# Substitutions in a minibinder against a cupin domain

The target is a cupin domain-containing protein from the Terrabacteria group. The binding site spans its N-terminal strands and loops, a region around a short helix, and its C-terminal tail.

Target sequence: MRIYNNRNTHLFCGHWNGSPVEIGEAFLTEVSQTEVRHKHPYHEYYVVLEGEAELELEGQRVPLKAGSVVMVEPGEWHEVVAISAQGARWVIIKERSEPNSKIIQD

Starting 86-residue binder: SNMTFKEIRKEYLELENIYESGEFLDSEDDDPEEKKKKIKKVRRRLEKLLKITERHLKKEKDPYKRKQLLSFKSAVKTIIEDLKNL

Structure prediction before any mutation:
């Protein structure tokens, strides 16, 4: 099983090892380490393990704190807009692992 | 000589997609030297994009564009470091 590093995210499984879903873990201390505002045609889940952050989801600010589970629906614009000083750690789950599926806001 | 914001974003997305496909990381049939050449080509493009992005950041004043460029810069640095360790 191959593991990939992307934007401080350790991607454990996905299209490269035959998984239908993509699962990774990230520890982030700055908003600049996160993806720009984007969307994709599948569900994505944040499972927050440690710390605090804020996700902007279609104009609404959604708190991310330990124990939070947040689902992003297909086609919803989202980005992380704040991260606590001690950082935040979460698992990211995408229901499909598709290269080139991300759309970035113009 | 200088890339526009949209050109920087386009080049970033192309390179990110090449990296995410994992094709050059996953090829078991490649001769070790051919794998190194493929990695080096992608790394060189990323290093060039990093310099261009940093140069653009010195003059870009729009907060929205600056936020995106900072995100691209962070990602490109991470990918460059990952490719150096291969």
């Amino acid at each position: 099983m191959r593991i990939y590093n992307n934007r401080n995210t350790h991607l454990f499984c996905g299209h490269w090892n035959g998984s239908p879903v993509e699962i990774g873990e990230a520890f982030l201390t700055e908003v600049s380490q996160t993806e720009v505002r984007h969307k994709h045609p599948y569900h994505e889940y944040y499972v927050v393990l440690e710390g605090e952050a804020e996700l902007e989801l279609e104009g609404q600010r959604v708190p991310l704190k330990a124990g939070s589970v947040v689902m992003v629906e297909p086609g919803e614009w989202h980005e992380v807009v704040a991260i606590s000083a001690q950082g935040a750690r979460w698992v990211i789950i995408k229901e499909r692992s598709e290269p080139n599926s991300k759309i970035i806001q113009d | 000589s200088n890339m526009t914001f949209k050109e920087i974003r386009k080049e970033y997305l192309e390179l990110e997609n090449i990296y995410e496909s994992g094709e050059f990381l996953d090829s078991e049939d490649d001769d070790p030297e051919e794998k190194k050449k493929k990695i080096k080509k992608v790394r060189r493009r990323l290093e060039k994009l990093l310099k261009i992005t940093e140069r653009h950041l010195k003059k870009e004043k729009d907060p929205y564009k600056r936020k995106q460029l900072l995100s691209f810069k962070s990602a490109v640095k991470t990918i460059i470091e990952d490719l150096k360790n291969l």

All structures and binding effects here are computed; none is measured in a laboratory. The binder engages through helix 1, the following loop and helix 3. Each variant is built on and compared with the baseline, the best design so far, and every substitution is in the binder.

## 1. Leu25→Gln and Gln68→Asn

Loop residue Leu25 rests on target Tyr4, and Gln68 in helix 3 on target Val36. With these substitutions, predicted binding appears unaffected, so the baseline stays. Asn68 still meets Val36, while Gln25 only grazes the target and binder Asp26 loses its salt bridge to target Arg2.

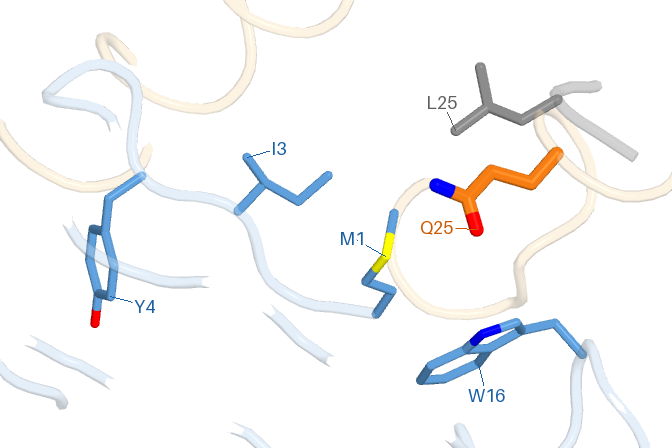
Leu25→Gln near target Met1, Ile3, Tyr4 and Trp16, with the old side chain gray, the new orange and target residues blue. Dashes in these pictures mark polar contacts in a single prediction; the text follows the consensus of the predictions, so the two can differ.

## 2. Tyr12→His and Asp26→Asn

Tyr12 in helix 1 hydrogen-bonds to target Arg7, and Asp26 in the loop pairs with target Arg2. This variant is predicted to perform on par with the baseline and is set aside. Both interactions disappear, suggesting that neither is essential here.

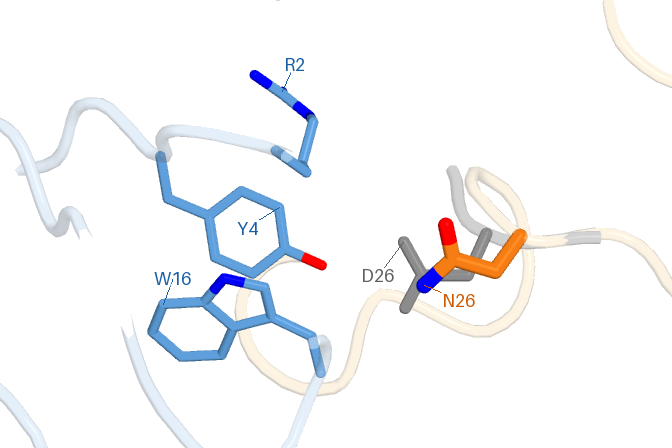
Asp26→Asn near target Arg2, Tyr4 and Trp16.

## 3. Glu20→Tyr and Leu25→Val

Glu20 in helix 1 hydrogen-bonds to target Asn6 and, through its backbone, His15, but lies near acidic Glu35. Leu25 contacts target Tyr4. The variant shows improved predicted binding and becomes the baseline.

Tyr20 keeps the backbone bond, lies against target Tyr4, Trp16, Glu22 and Pro99, and hydrogen-bonds to Glu22. Val25 meets target Arg2. Replacing a repelled charge with a well-packed ring plausibly helps, though the substitutions are not separated.

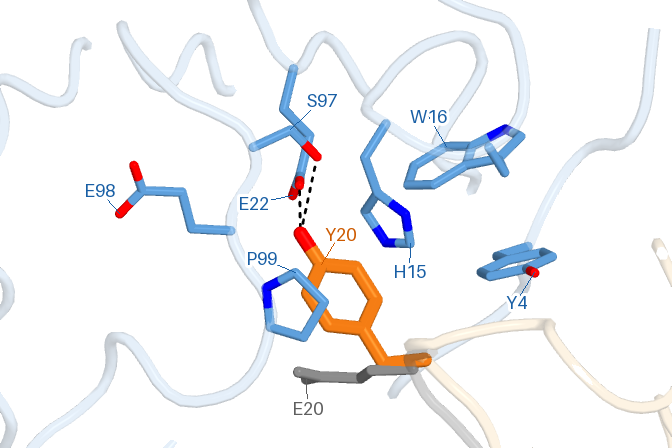
Glu20→Tyr among target Tyr4, His15, Trp16, Glu22 and Pro99.

## 4. Gly22→His

Gly22 in the loop just brushes target Tyr4. The histidine variant is a weaker binder in the model and is dropped. It yields no reliable bound structure, so contacts cannot explain the loss.

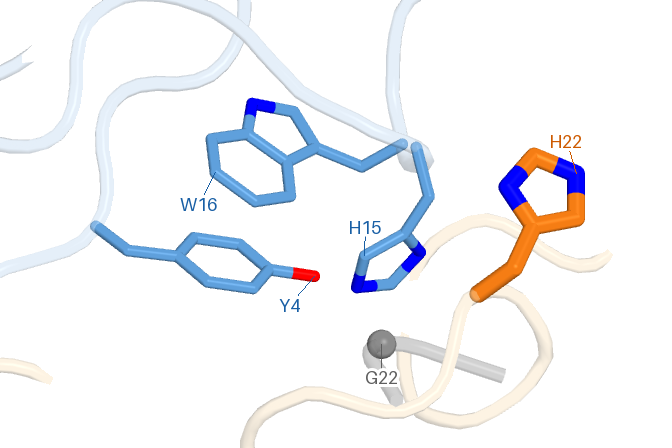
Gly22→His, laid onto the baseline's pose, near target Tyr4, His15 and Trp16.

## 5. Ile79→Met

Ile79 in helix 3 has no lasting contact with the target. With methionine, computed binding appears unaffected, and isoleucine stays. Met79 only skims target Asn6, probably too lightly to matter.

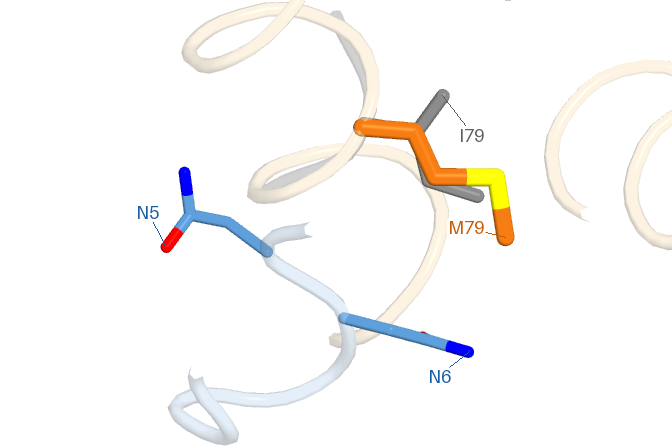
Ile79→Met near target Asn5 and Asn6.

## 6. Arg9→Met and Asp26→Val

Arg9 in helix 1 forms a salt bridge with target Asp106, and Asp26 now leans on target Arg2. The variant is predicted to perform worse than the baseline and is discarded.

Met9 lies against target Ile104 and Asp106 without a charge to pair, Val26 loses contact, and binder Tyr64 releases the backbone of target Gln105. A looser polar hold on the tail may be responsible, but either substitution could contribute.

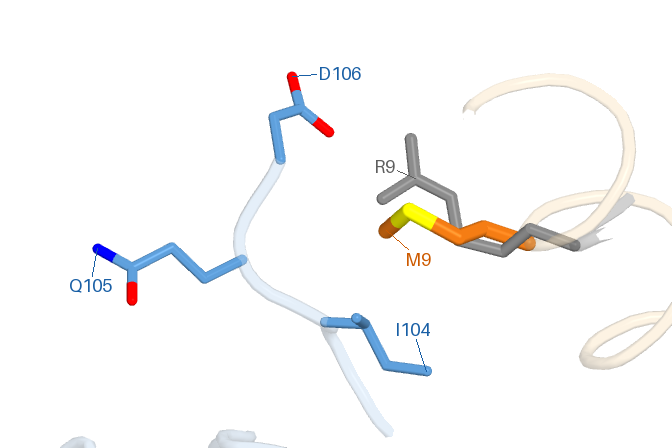
Arg9→Met beside target Ile104, Gln105 and Asp106.

## 7. Glu16→Pro and Lys67→Ile

Glu16 in helix 1 pairs with target Lys102, close to target Glu35; Lys67 in helix 3 pairs with target Glu79. The variant shows greatly reduced predicted binding and is dropped. No dependable pose emerges. Neither replacement can form a salt bridge, and proline, lacking an amide hydrogen, may also disrupt the helix.

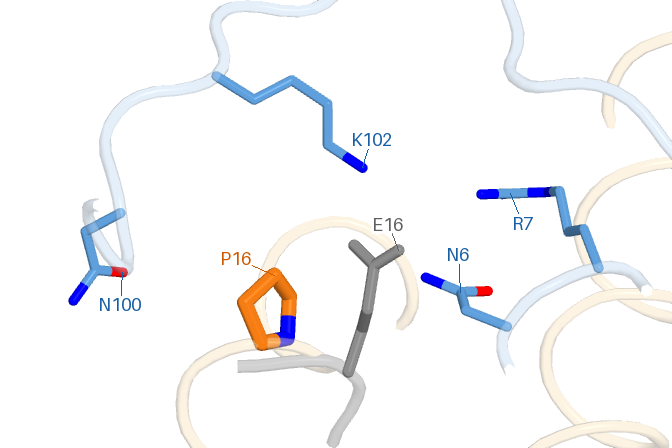
Glu16→Pro, overlaid on the baseline's pose, near target Asn6, Arg7, Asn100 and Lys102.

## 8. Tyr20→Val

Tyr20 spreads across target Tyr4, Trp16, Glu22 and Pro99. The valine variant is predicted to be a weaker binder, so tyrosine stays. Val20 retains only the backbone bond to target His15. This isolated change argues that the tyrosine side chain matters, presumably for its reach and hydroxyl.

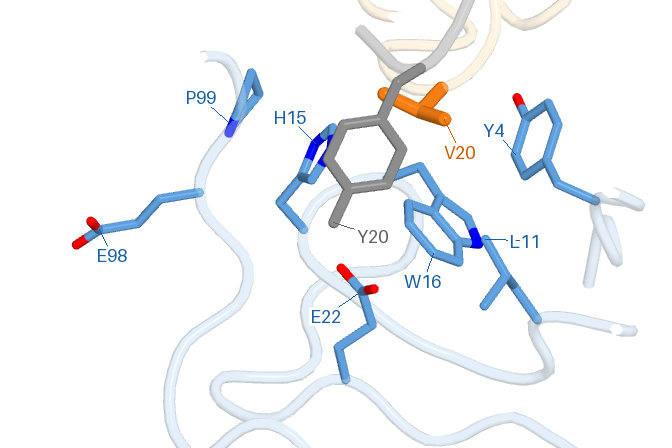
Tyr20→Val among target Tyr4, His15, Trp16, Glu22 and Pro99.

## 9. Tyr19→Trp

Tyr19 in helix 1 rests on target Tyr4 and hydrogen-bonds to the backbone of target Asn5. With tryptophan, predicted binding appears enhanced, and this becomes the baseline.

Trp19 keeps the Tyr4 contact but not the hydrogen bond, while binder Ser74 and Thr78 settle against target Arg7 and Asn5, respectively. The broader ring may cover Tyr4 better and adjust how helix 3 sits.

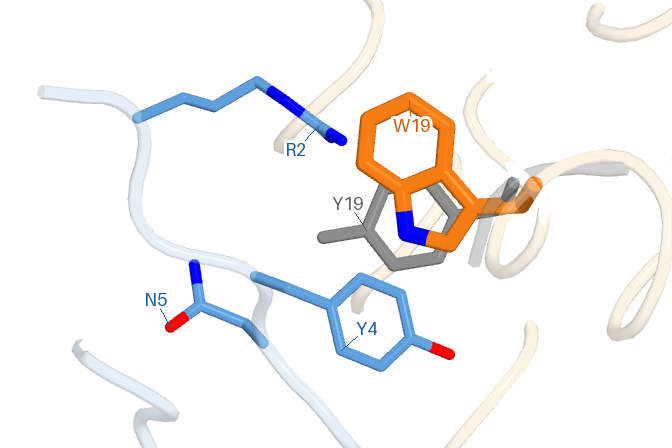
Tyr19→Trp beside target Arg2, Tyr4 and Asn5.

## 10. Lys67→Arg

Lys67 reaches from helix 3 to form a salt bridge with target Glu79. The arginine variant performs better than the baseline in the model and replaces it.

Arg67 preserves the bridge, hydrogen-bonds to target Thr34 and the Glu35 backbone, and contacts Val31 and Val36. Its guanidinium can serve several acceptors at once, which likely explains the gain. Elsewhere, binder Trp19 gains hydrogen bonds to target Tyr4 and Asn5, while binder Tyr20 leaves Tyr4 and Trp16.

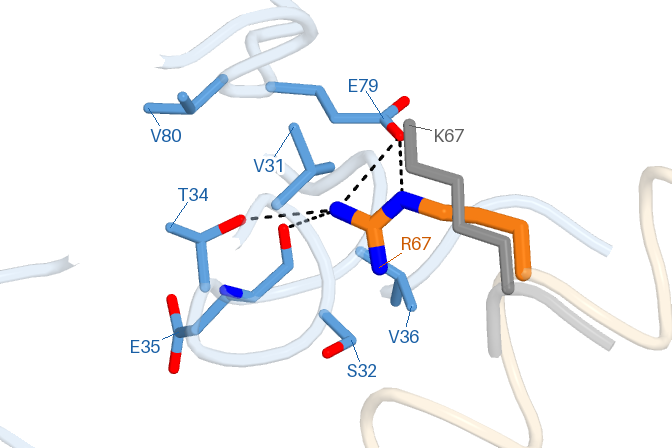
Lys67→Arg among target Val31, Thr34, Glu35, Val36 and Glu79.

## 11. Arg9→Lys and Glu16→Asp

In helix 1, Arg9 pairs with target Asp106 and Glu16 with target Lys102. The variant shows improved computed binding and is carried forward as the baseline.

Lys9 trades its salt bridge for contact with target Ile104 and a hydrogen bond to the Gln105 backbone. Asp16 keeps the Lys102 bridge, still near target Glu35. Binder Tyr12 now engages target Glu35 and Ile104. Shorter side chains may let the helix sit more snugly, but neither can be credited alone.

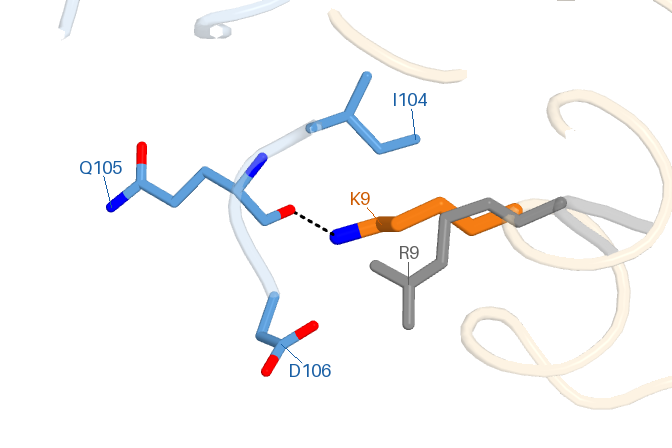
Arg9→Lys beside target Ile104, Gln105 and Asp106.

## 12. Gly22→Phe and Asp82→Gly

Gly22 in the loop lightly touches target Tyr4 and His15; Asp82 in helix 3 grazes target Asn5. The variant is modelled as an equally effective binder and is not kept.

Phe22 nestles against target Tyr4, Leu11 and Trp16, while Gly82 makes no contact and binder Trp19 loses its backbone bond to Tyr4. Gains and losses may cancel. A ring can fit here, so bulk alone seems unlikely to explain the histidine result.

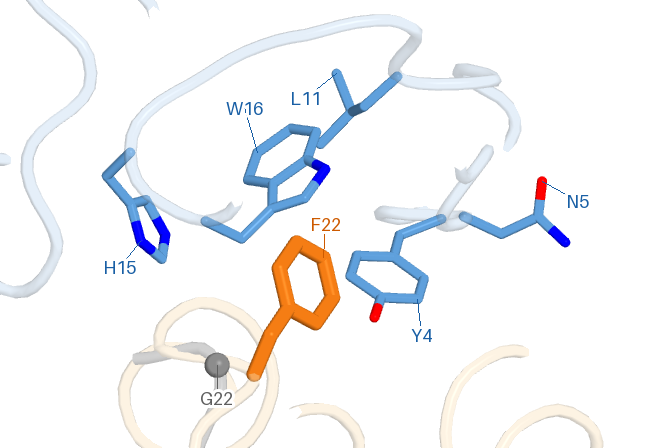
Gly22→Phe near target Tyr4, Leu11 and Trp16.

## 13. Lys9→Tyr and Asp26→Asn

Lys9 holds target Ile104 and Gln105, while Asp26 pairs with target Arg2 and rests on Trp16. With these substitutions, predicted binding appears sharply diminished, and the baseline stands. The complex has no trustworthy pose. Because Asn26 is tolerated in variant 2, suspicion falls on the bulky, uncharged Tyr9, although the background differs.

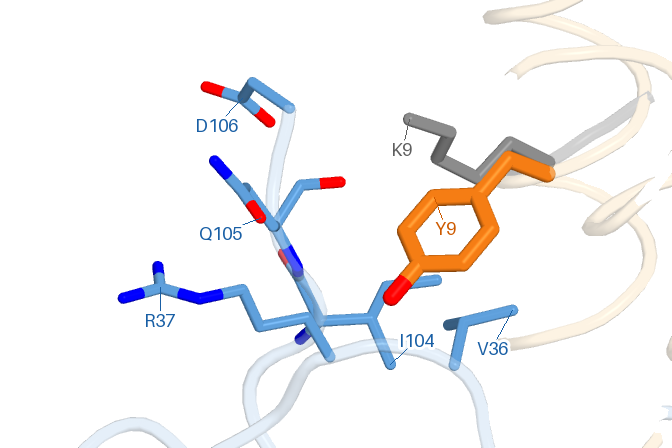
Lys9→Tyr, placed on the baseline's pose, near target Val36, Ile104, Gln105 and Asp106.

## 14. Asn17→Asp and Tyr20→Asn

In helix 1, Asn17 contacts target Asn100, and Tyr20 covers target His15, Glu22, Glu98 and Pro99. The variant is predicted to perform far worse than the baseline and is discarded.

Asp17 still meets Asn100. Asn20 hydrogen-bonds to target Tyr4, Asn6 and His15 but gives up the ring's packing. As with valine, that loss probably hurts, and the new charge at position 17 may add to it.

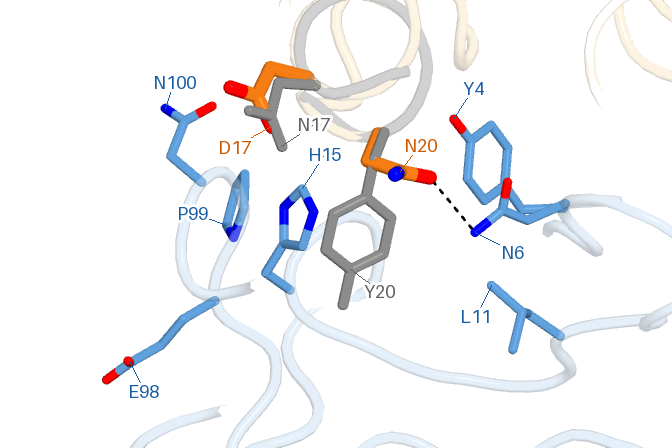
Tyr20→Asn and Asn17→Asp near target Tyr4, Asn6, His15, Pro99 and Asn100.

## 15. Ser74→His

Ser74 in helix 3 skims target Asn8, Ser32 and Gln33. The variant shows unchanged predicted binding, so serine stays. His74 hydrogen-bonds to Asn8 and lies against Ser32 and Gln33, but these polar contacts may merely replace interactions with water.

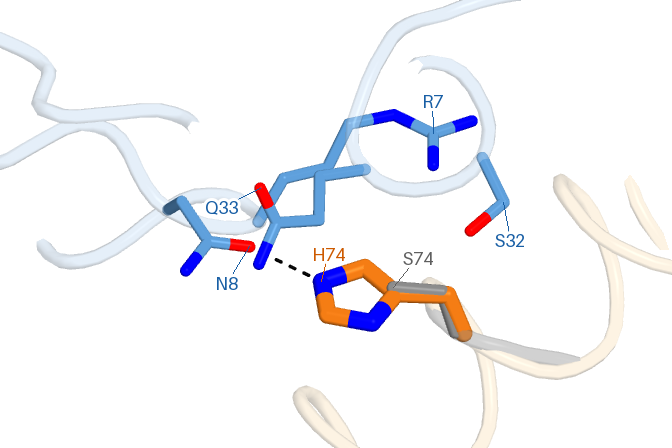
Ser74→His near target Asn8, Ser32 and Gln33.

## 16. Phe72→Tyr

Phe72 in helix 3 rests against target Val36. The tyrosine variant is predicted to bind equally well and is not adopted. Tyr72 only brushes target Val36 and Ile104, while binder Lys9 gains a salt bridge to target Asp106, perhaps offsetting the looser packing.

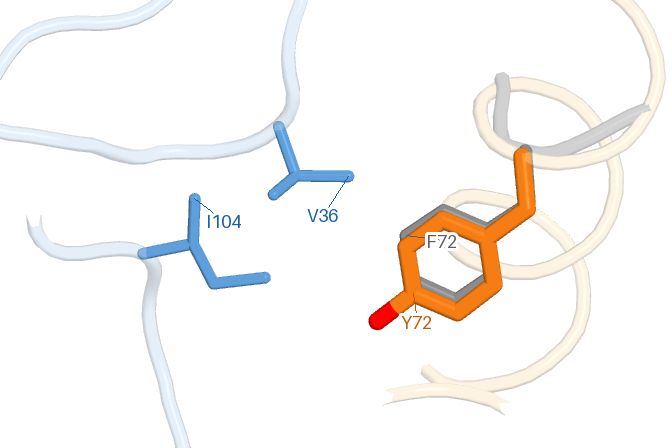
Phe72→Tyr beside target Val36 and Ile104.

## 17. Asp26→Met

Asp26 in the loop pairs with target Arg2 and contacts target Trp16. With methionine, modelled binding appears unaffected, and aspartate stays. Met26 keeps only the Trp16 contact, again suggesting that this salt bridge is dispensable.

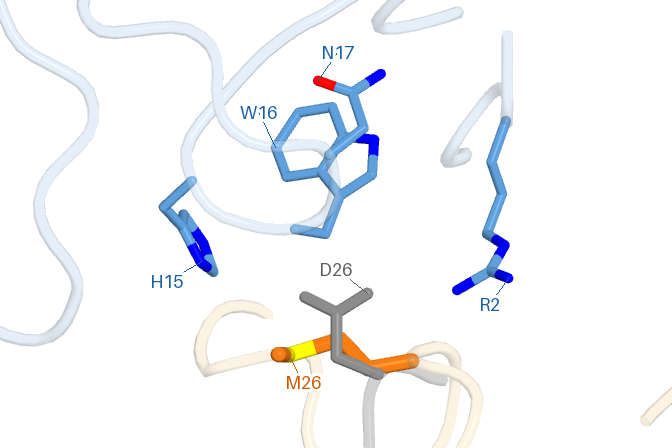
Asp26→Met near target Arg2 and Trp16.

## What this target wants from a binder

The best design is variant 11, carrying Arg9→Lys, Glu16→Asp, Tyr19→Trp, Glu20→Tyr, Leu25→Val and Lys67→Arg. It is predicted to bind far better than the start, with a confidently modelled interface.

Final sequence: SNMTFKEIKKEYLELDNIWYSGEFVDSEDDDPEEKKKKIKKVRRRLEKLLKITERHLKKEKDPYKRRQLLSFKSAVKTIIEDLKNL

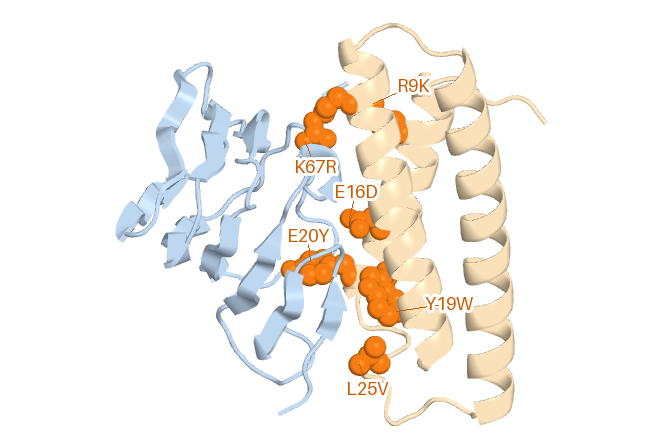
The final complex, with the target pale blue, the binder pale orange and side chains differing from the start as orange spheres.

The predictions favor large aromatics on helix 1: tryptophan at position 19 against target Tyr4, and tyrosine at 20 reaching target Glu22 and Pro99. On helix 3, they favor arginine at 67, joining target Glu79 to a network of hydrogen bonds. At the target's tail, they favor lysine at 9 together with aspartate at 16, facing Gln105 and Lys102, respectively.

Binder positions 26, 72, 74 and 79 appear tolerant, and extra contacts need not improve predicted binding. The models argue against small side chains at 20 and histidine at 22. They also caution against uncharged residues at 9, proline at 16 and isoleucine at 67, though each of these is seen only alongside another substitution.